# Shaping an antibody around an acidic loop of a Ruegeria protein

One valine stood out at this site, a hydrophobic side chain in a loop crowded with aspartates. The target was a phosphopantetheine-binding protein from Ruegeria, and the binder was an antibody Fv. Nothing was measured: all structures and outcomes came from computational prediction.

Target: MEKRPTLETIRKDVLSFLDDVPDDHENLLDYGLNSIEFMTLVARWEAKGIRADFNSLARNPTMGAILSVLGDQLAAAGDLIDG

Starting Fv: VH: DVQLQESGPSLVKPSQTLSLTCSVTGDSISIDALSWIRKFPGNRLEYMGYVHKTGRTYYNPSLKSRISITRDTSKNQYYLDLNSVTTEDTATYYCANIFLEYWGQGTLVTVSA VL: DIVLTQSPATLSVTPGNSVSLSCRASQSVGIFLHWYQQKSHESPRLLIKYATQSVSGIPSRFSGSGSGTDFTLSINSVETEDFGMYFCQQTYKRPYTFGGGTKLEIK

This is the structural model for those sequences.
Amino acid sequence: MEKRPTLETIRKDVLSFLDDVPDDHENLLDYGLNSIEFMTLVARWEAKGIRADFNSLARNPTMGAILSVLGDQLAAAGDLIDG
Amino acid sequence: DVQLQESGPSLVKPSQTLSLTCSVTGDSISIDALSWIRKFPGNRLEYMGYVHKTGRTYYNPSLKSRISITRDTSKNQYYLDLNSVTTEDTATYYCANIFLEYWGQGTLVTVSA
Amino acid sequence: DIVLTQSPATLSVTPGNSVSLSCRASQSVGIFLHWYQQKSHESPRLLIKYATQSVSGIPSRFSGSGSGTDFTLSINSVETEDFGMYFCQQTYKRPYTFGGGTKLEIK
């Protein structure tokens, strides 16, 4: 388990809860991610220091939205993006 | 790291079934879905489909009556079967993870009488 | 199917100069557009994901811009190892599709 998440580990975490592979714009709730599982993911990410507006994500969680929000958070911290 | 390698025949006759294997090593247990992609002569790429860890599949509609993608979890192997091939199926075939980050080396399959 | 049209088909450049490669989608794909490099006898390599986001291990001279239907891959100060094919790919809607490619070659 990585100490700090990367975009790749976030994608794998989300996909691990799903019954199939959504297109990046599709709502993850339609692919087997229930609200308890989403809150579990949020809690894991918050425990690693990620501070983003997860409430807006909860209403329409897509893979693209999650990676965009968390990518911005990680870029602001300087952890993933140095190029 | 995940490493993928395609294997199978390099020559297939028209009307036969093209059968390929993708062997996954390294961090293979974390693969959520495995994709097949092909590159035609002239540099056109086509996404063929995937098999998810649950066994669910997706097939490109252009291929759906001819294609089968399966897996053997005990061997960490994934299989592509393409039925009733023609010379138009001559291509380099790749396996890759679902997000197309890790690709096999590719294997050229020629369909020729 | 969403058609991705790449232009130009071939781009000749002297090393050290900067270039831009275009990808245009037949309908909006939002940010769900990715760029790959493929050199001779190699497999495709992911360069840029979600239109603009960097990939670990990719030189910073590669950058992406755009959203919706019009996307650009920029290479600042092209190096000799950059010559090869470049493809865009969308994951907005199945079937996932690739552009026809741009060949980057030495002038």

HC and LC mark the antibody's heavy and light chains, each numbered sequentially. The valine, target Val21, lay among Asp19, Asp20, Asp23, Asp24 and Glu26, while nearby helices presented Leu7, Glu8, Arg11, Lys12, Leu15 and Leu67. Each candidate was compared with the parent sequence, meaning the best design up to that point.

## Candidate 1

HC I98L came with LC Y92S. HC Ile98 had touched target Val21, and LC Tyr92 had met target His25. So here's the deal: predicted binding was far better, and both substitutions were kept.

The pose shifted. HC Leu98 stayed on Val21, LC Ser92 hydrogen-bonded to target Asp24 through backbone and side chain, and LC Lys49 gained a salt bridge to target Glu8. The small serine may have let the loop settle closer.

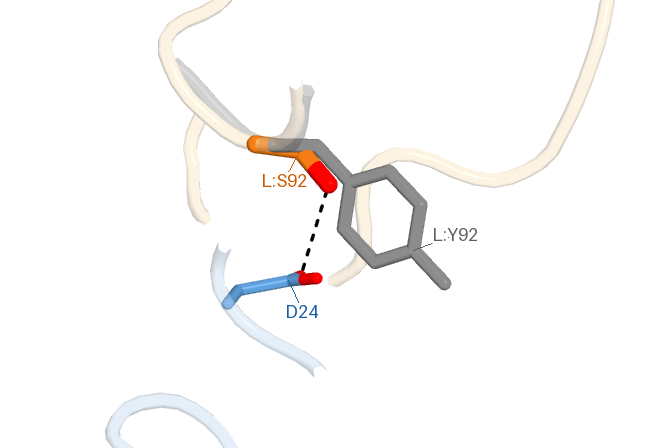
LC Y92S at target Asp24, with the old binder overlaid on the new pose (old side chain gray, new orange, target blue). In every panel, a dashed line is a polar contact in that particular model; a bond that most other predictions lack is treated as absent in the text.

## Candidate 2

Next came HC S30D, LC Y50W and LC S92Y. HC Ser30 had no consistent contact, LC Tyr50 lay against target Leu7, Glu8, Arg11 and Leu67, and LC Ser92 held target Asp24. Against the parent, the predicted advantage went heavily to the parent.

No reliable complex emerged. Larger rings may have crowded both LC positions.

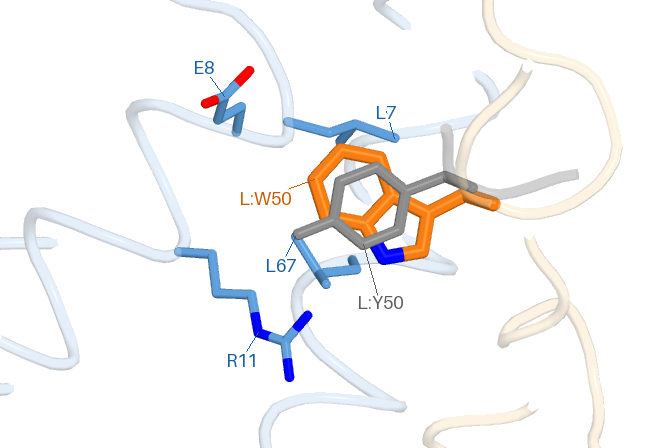
LC Y50W with target Leu7, Glu8, Arg11 and Leu67.

## Candidate 3

LC F32L replaced a ring touching target Asp24, Met63, Gly64 and Leu67, while LC Y96F altered one grazing target Val21. Predicted binding improved, and this became the parent.

LC Leu32 rested against target Arg11 and Leu67, and LC Phe96 remained marginal. HC Arg56 gained a salt bridge to target Asp19. Leucine perhaps fitted better beside the arginine's aliphatic stem.

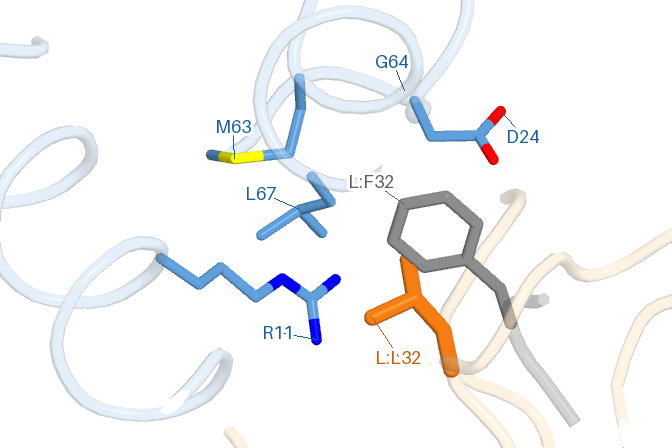
LC F32L with target Arg11, Asp24, Met63, Gly64 and Leu67.

## Candidate 4

HC T54S and LC T91S trimmed threonines that hydrogen-bonded to the target's Asp19 backbone and Arg11, respectively. This variant was predicted to bind about the same, so the parent stayed.

HC Ser54 kept its bond, presumably needing only the hydroxyl. LC Ser91 largely released Arg11, but HC His52 gained a bond to the Asp19 backbone, possibly compensating.

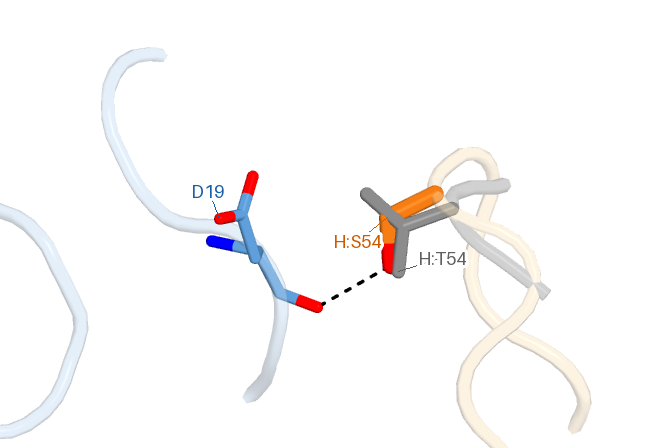
HC T54S beside target Asp19.

## Candidate 5

This combined HC H52K, LC L32F and LC R94S. HC His52 had touched target Asp19 and Asp20, and LC Leu32 target Arg11 and Leu67. LC Arg94 had salt-bridged target Asp20, Asp23 and Glu26 and hydrogen-bonded to target Tyr31. The modelled comparison strongly favored the parent.

In a shifted pose, HC Lys52 reached Glu26 and Tyr31, LC Phe32 left Arg11, and LC Ser94 merely touched target His25. Lysine apparently could not replace the network around arginine's broad, charged tip.

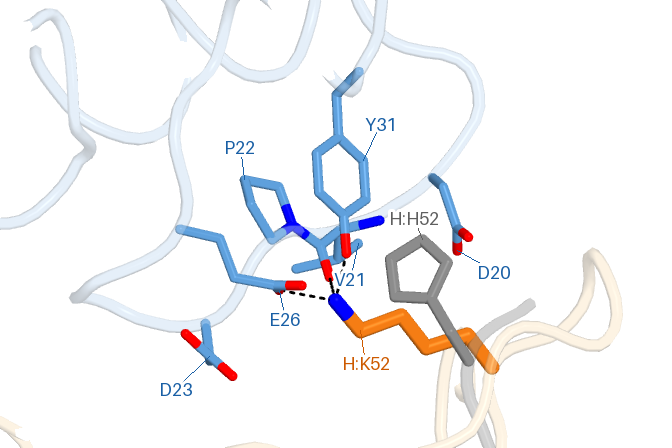
HC H52K with target Asp20, Val21, Glu26 and Tyr31, the old binder overlaid on the new pose.

## Candidate 6

Here the substitutions were HC F99Y, LC K93R and LC F96Y. The old residues had contacted target Arg11 and Leu15, touched Asp23, and skimmed Val21, respectively. Predicted binding was essentially unchanged, and none was kept.

HC Tyr99 lay on target Lys12 and Leu15, and LC Arg93 salt-bridged target Asp24, but LC Thr91 lost its bonds to Arg11. Gains and losses may have cancelled.

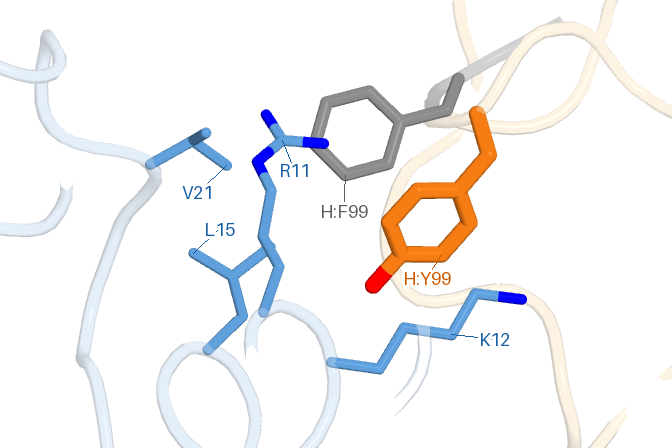
HC F99Y with target Arg11, Lys12, Leu15 and Val21.

## Candidate 7

LC I31K, T91S and F96Y changed residues that respectively touched target Leu7, bonded to Arg11 and grazed Val21. The prediction this time was better binding, making this the parent.

LC Lys31 still touched Leu7, while LC Gln53 and HC His52 gained bonds to the target backbone. The other two substitutions had appeared in tied candidates, which hinted at the lysine without isolating it. Its stem could cover leucine while its charge suited an acidic target.

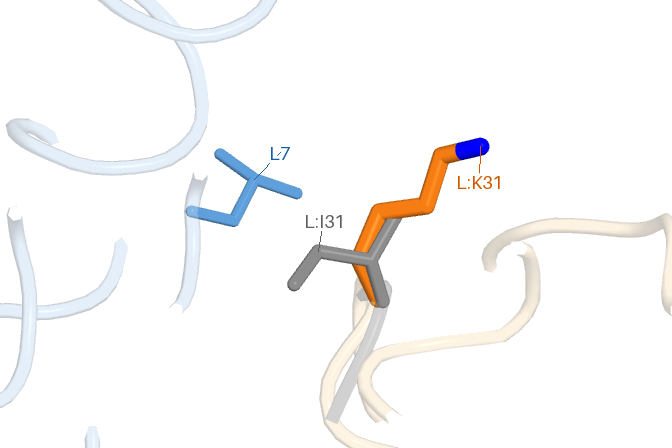
LC I31K beside target Leu7.

## Candidate 8

LC K31L altered the contact with target Leu7, and LC R94Y the salt bridges to target Asp20, Asp23 and Glu26. Head to head, the parent had a large predicted advantage.

The variant could not be placed with confidence. Neutral tyrosine was probably a poor partner for clustered carboxylates.

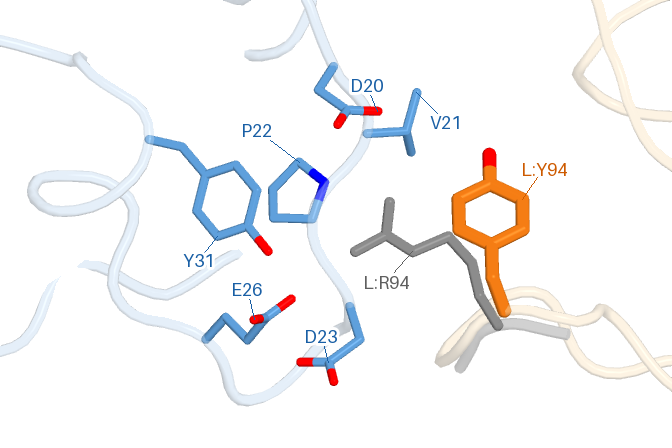
LC R94Y with target Asp20, Asp23, Glu26 and Tyr31.

## Candidate 9

HC Y50W accompanied LC Y96D. HC Tyr50 had hydrogen-bonded to target Asp20 and touched Val21, which LC Tyr96 only brushed. Expected binding deteriorated sharply.

The binding mode became uncertain. Tryptophan lacked the hydroxyl, and aspartate likely brought unwelcome charge near the acidic loop.

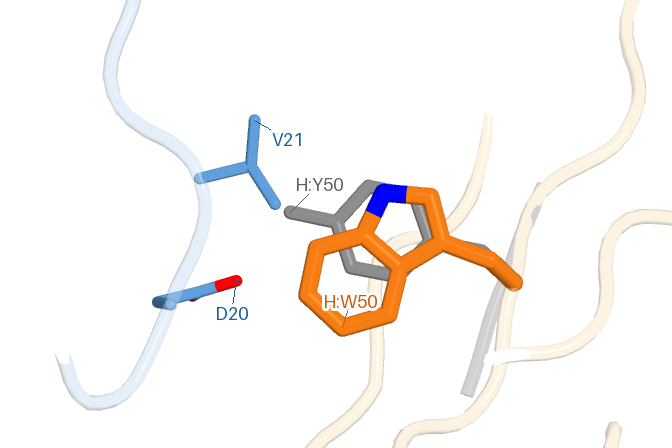
HC Y50W overlaid on the parent's pose, with target Asp20 and Val21.

## Candidate 10

HC L98F enlarged a residue touching target Val21, and LC K49R changed the framework partner salt-bridging target Glu8. The pair was predicted to bind far worse.

No dependable pose resulted. Since arginine preserved the charge, crowding seemed plausible, though at which position was unclear.

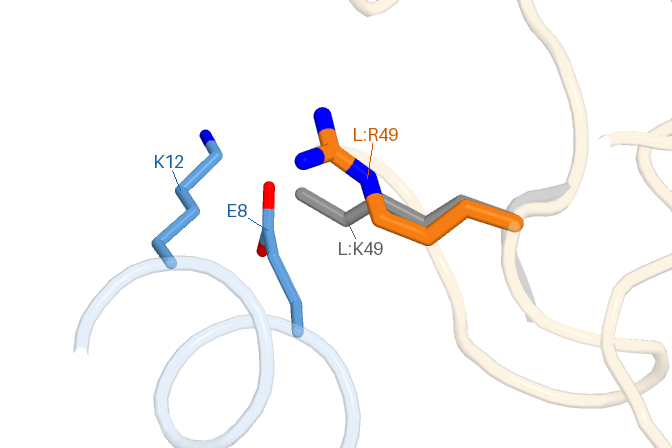
LC K49R overlaid on the parent's pose, with target Glu8 and Lys12.

## Candidate 11

LC L32M, S91M and Y96E came together. LC Leu32 had contacted target Arg11 and Leu67, while LC Ser91 and Tyr96 scarcely reached Arg11 and Val21. The computed advantage lay firmly with the parent.

No convincing arrangement appeared. As in candidate 9, acid at LC 96 may have repelled the loop, and methionine may have overfilled the serine's space.

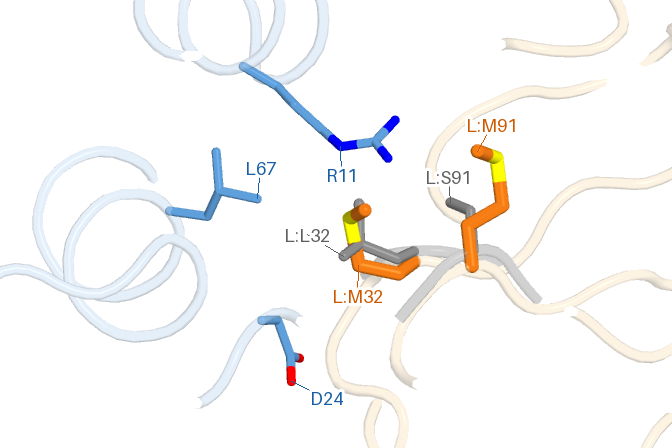
LC L32M and S91M overlaid on the parent's pose, with target Arg11, Asp24 and Leu67.

## Candidate 12

This one carried HC F99L, LC Y50F and LC R94S. HC Phe99 had covered target Lys12 and Leu15, LC Tyr50 had hydrogen-bonded to target Arg11, and LC Arg94 had engaged the acidic loop. Predicted binding fell steeply.

The complex was poorly defined, plausibly because a ring, a hydroxyl and a charge all disappeared together.

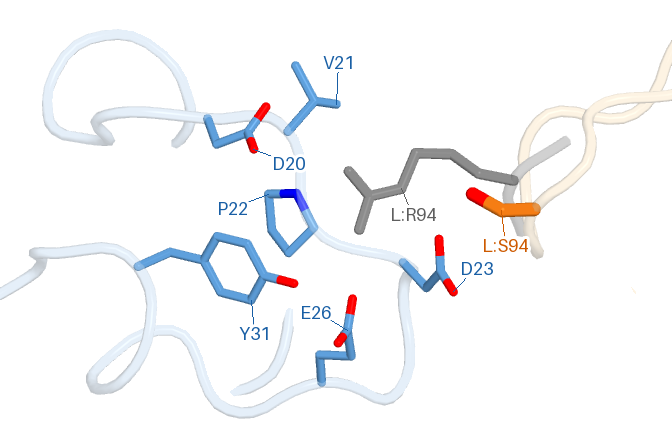
LC R94S overlaid on the parent's pose, with target Asp20, Asp23, Glu26 and Tyr31.

## Candidate 13

HC H52K joined LC K49R and LC Y50E. The originals had touched target Asp19 and Asp20, salt-bridged Glu8, and lain across Leu7, Glu8 and Arg11, respectively. Here's how it came out: much worse predicted binding.

LC Arg49 kept the bridge, and LC Glu50 formed one with Arg11. However, HC Lys52 lost Asp20, and LC Gln53 lost its bonds to the target backbone. An extra ion pair apparently could not make up for the missing rings.

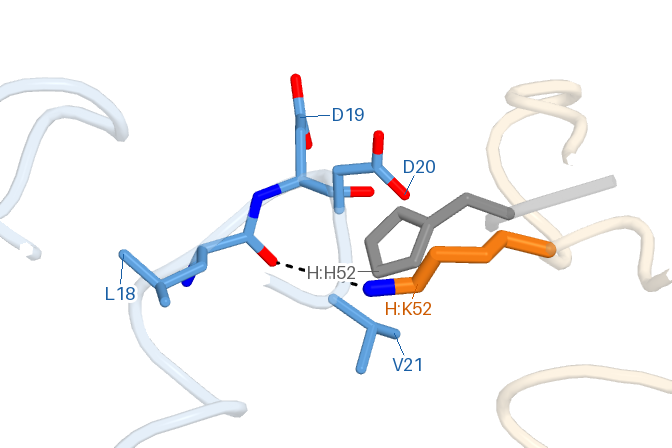
HC H52K with target Leu18, Asp19, Asp20 and Val21.

## Candidate 14

HC R56D and LC R94S replaced arginines paired with target Asp19 and with target Asp20, Asp23 and Glu26, respectively. In the predicted matchup, the parent won by a wide margin.

No trustworthy pose was found, likely because the acidic loop now faced an acid and had lost its main countercharges.

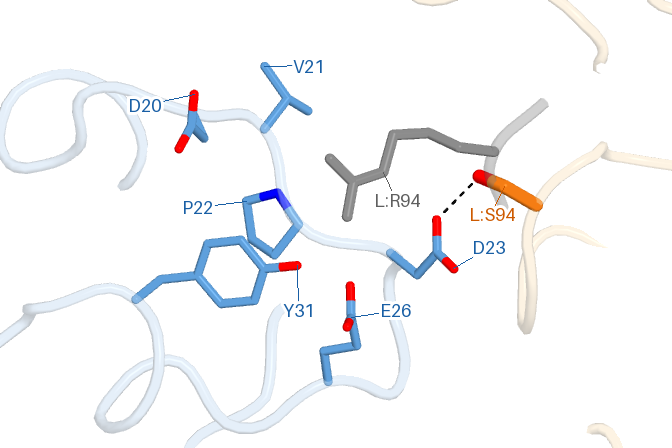
LC R94S with target Asp20, Asp23, Glu26 and Tyr31.

## Candidate 15

HC H52F and LC S92L changed residues hydrogen-bonded to the target's Asp19 backbone and Asp24, respectively. Modelled binding weakened greatly.

Both replacements still touched the loop, but those bonds vanished, as did HC Arg56's bridge to Asp19. Nonpolar contact seemed a poor trade beside carboxylates.

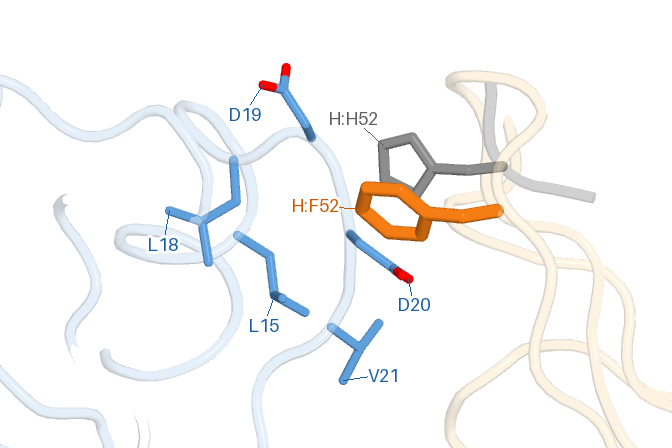
HC H52F with target Leu15, Leu18, Asp19, Asp20 and Val21.

## Candidate 16

HC Y50M and HC F99L removed rings contacting target Asp20 and Val21, and target Lys12 and Leu15, respectively. The variant was predicted to bind much worse.

Its placement was unreliable. Losing the hydroxyl and both flat surfaces probably loosened the fit.

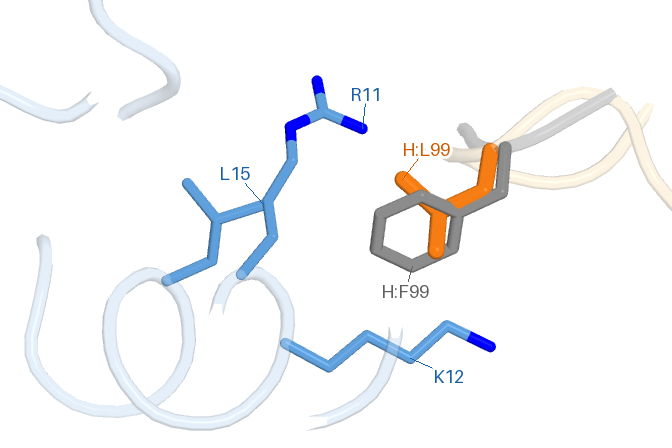
HC F99L overlaid on the parent's pose, with target Arg11, Lys12 and Leu15.

## What the predictions favored

Candidate 7 was best overall, with a confidently modelled interface and far better predicted binding than the start. It carried HC I98L and LC I31K, F32L, T91S and Y92S, with LC 96 back at tyrosine.

Final Fv: VH: DVQLQESGPSLVKPSQTLSLTCSVTGDSISIDALSWIRKFPGNRLEYMGYVHKTGRTYYNPSLKSRISITRDTSKNQYYLDLNSVTTEDTATYYCANLFLEYWGQGTLVTVSA VL: DIVLTQSPATLSVTPGNSVSLSCRASQSVGKLLHWYQQKSHESPRLLIKYATQSVSGIPSRFSGSGSGTDFTLSINSVETEDFGMYFCQQSSKRPYTFGGGTKLEIK

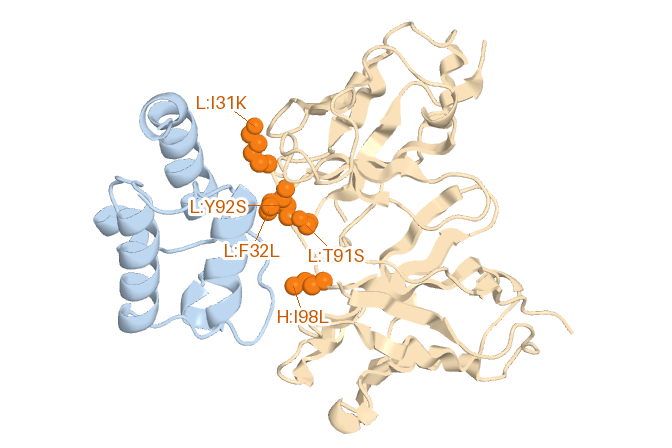
The final complex, with target pale blue, binder pale orange and side chains differing from the start as orange spheres.

Substitutions always came in groups, so individual preferences remained inferences. At the target's acidic loop, the predictions favored positive charge and hydrogen-bond donors: LC Arg94 for Asp20, Asp23 and Glu26, HC Arg56 and His52 for Asp19, HC Tyr50 for Asp20, and a small LC Ser92 for Asp24. Target Val21 suited the aliphatic HC Leu98.

On the helices, they favored rings at HC 99 over target Lys12 and Leu15, and at LC 50 over target Leu7, Glu8 and Arg11. LC Leu32 suited target Arg11 and Leu67, LC Lys49 paired with Glu8, and LC Lys31 lay against Leu7.

The predictions argued against losing LC Arg94, placing acids at HC 56 or LC 96, adding bulk at LC 92 or HC 98, and replacing HC His52 or either chain's Tyr50.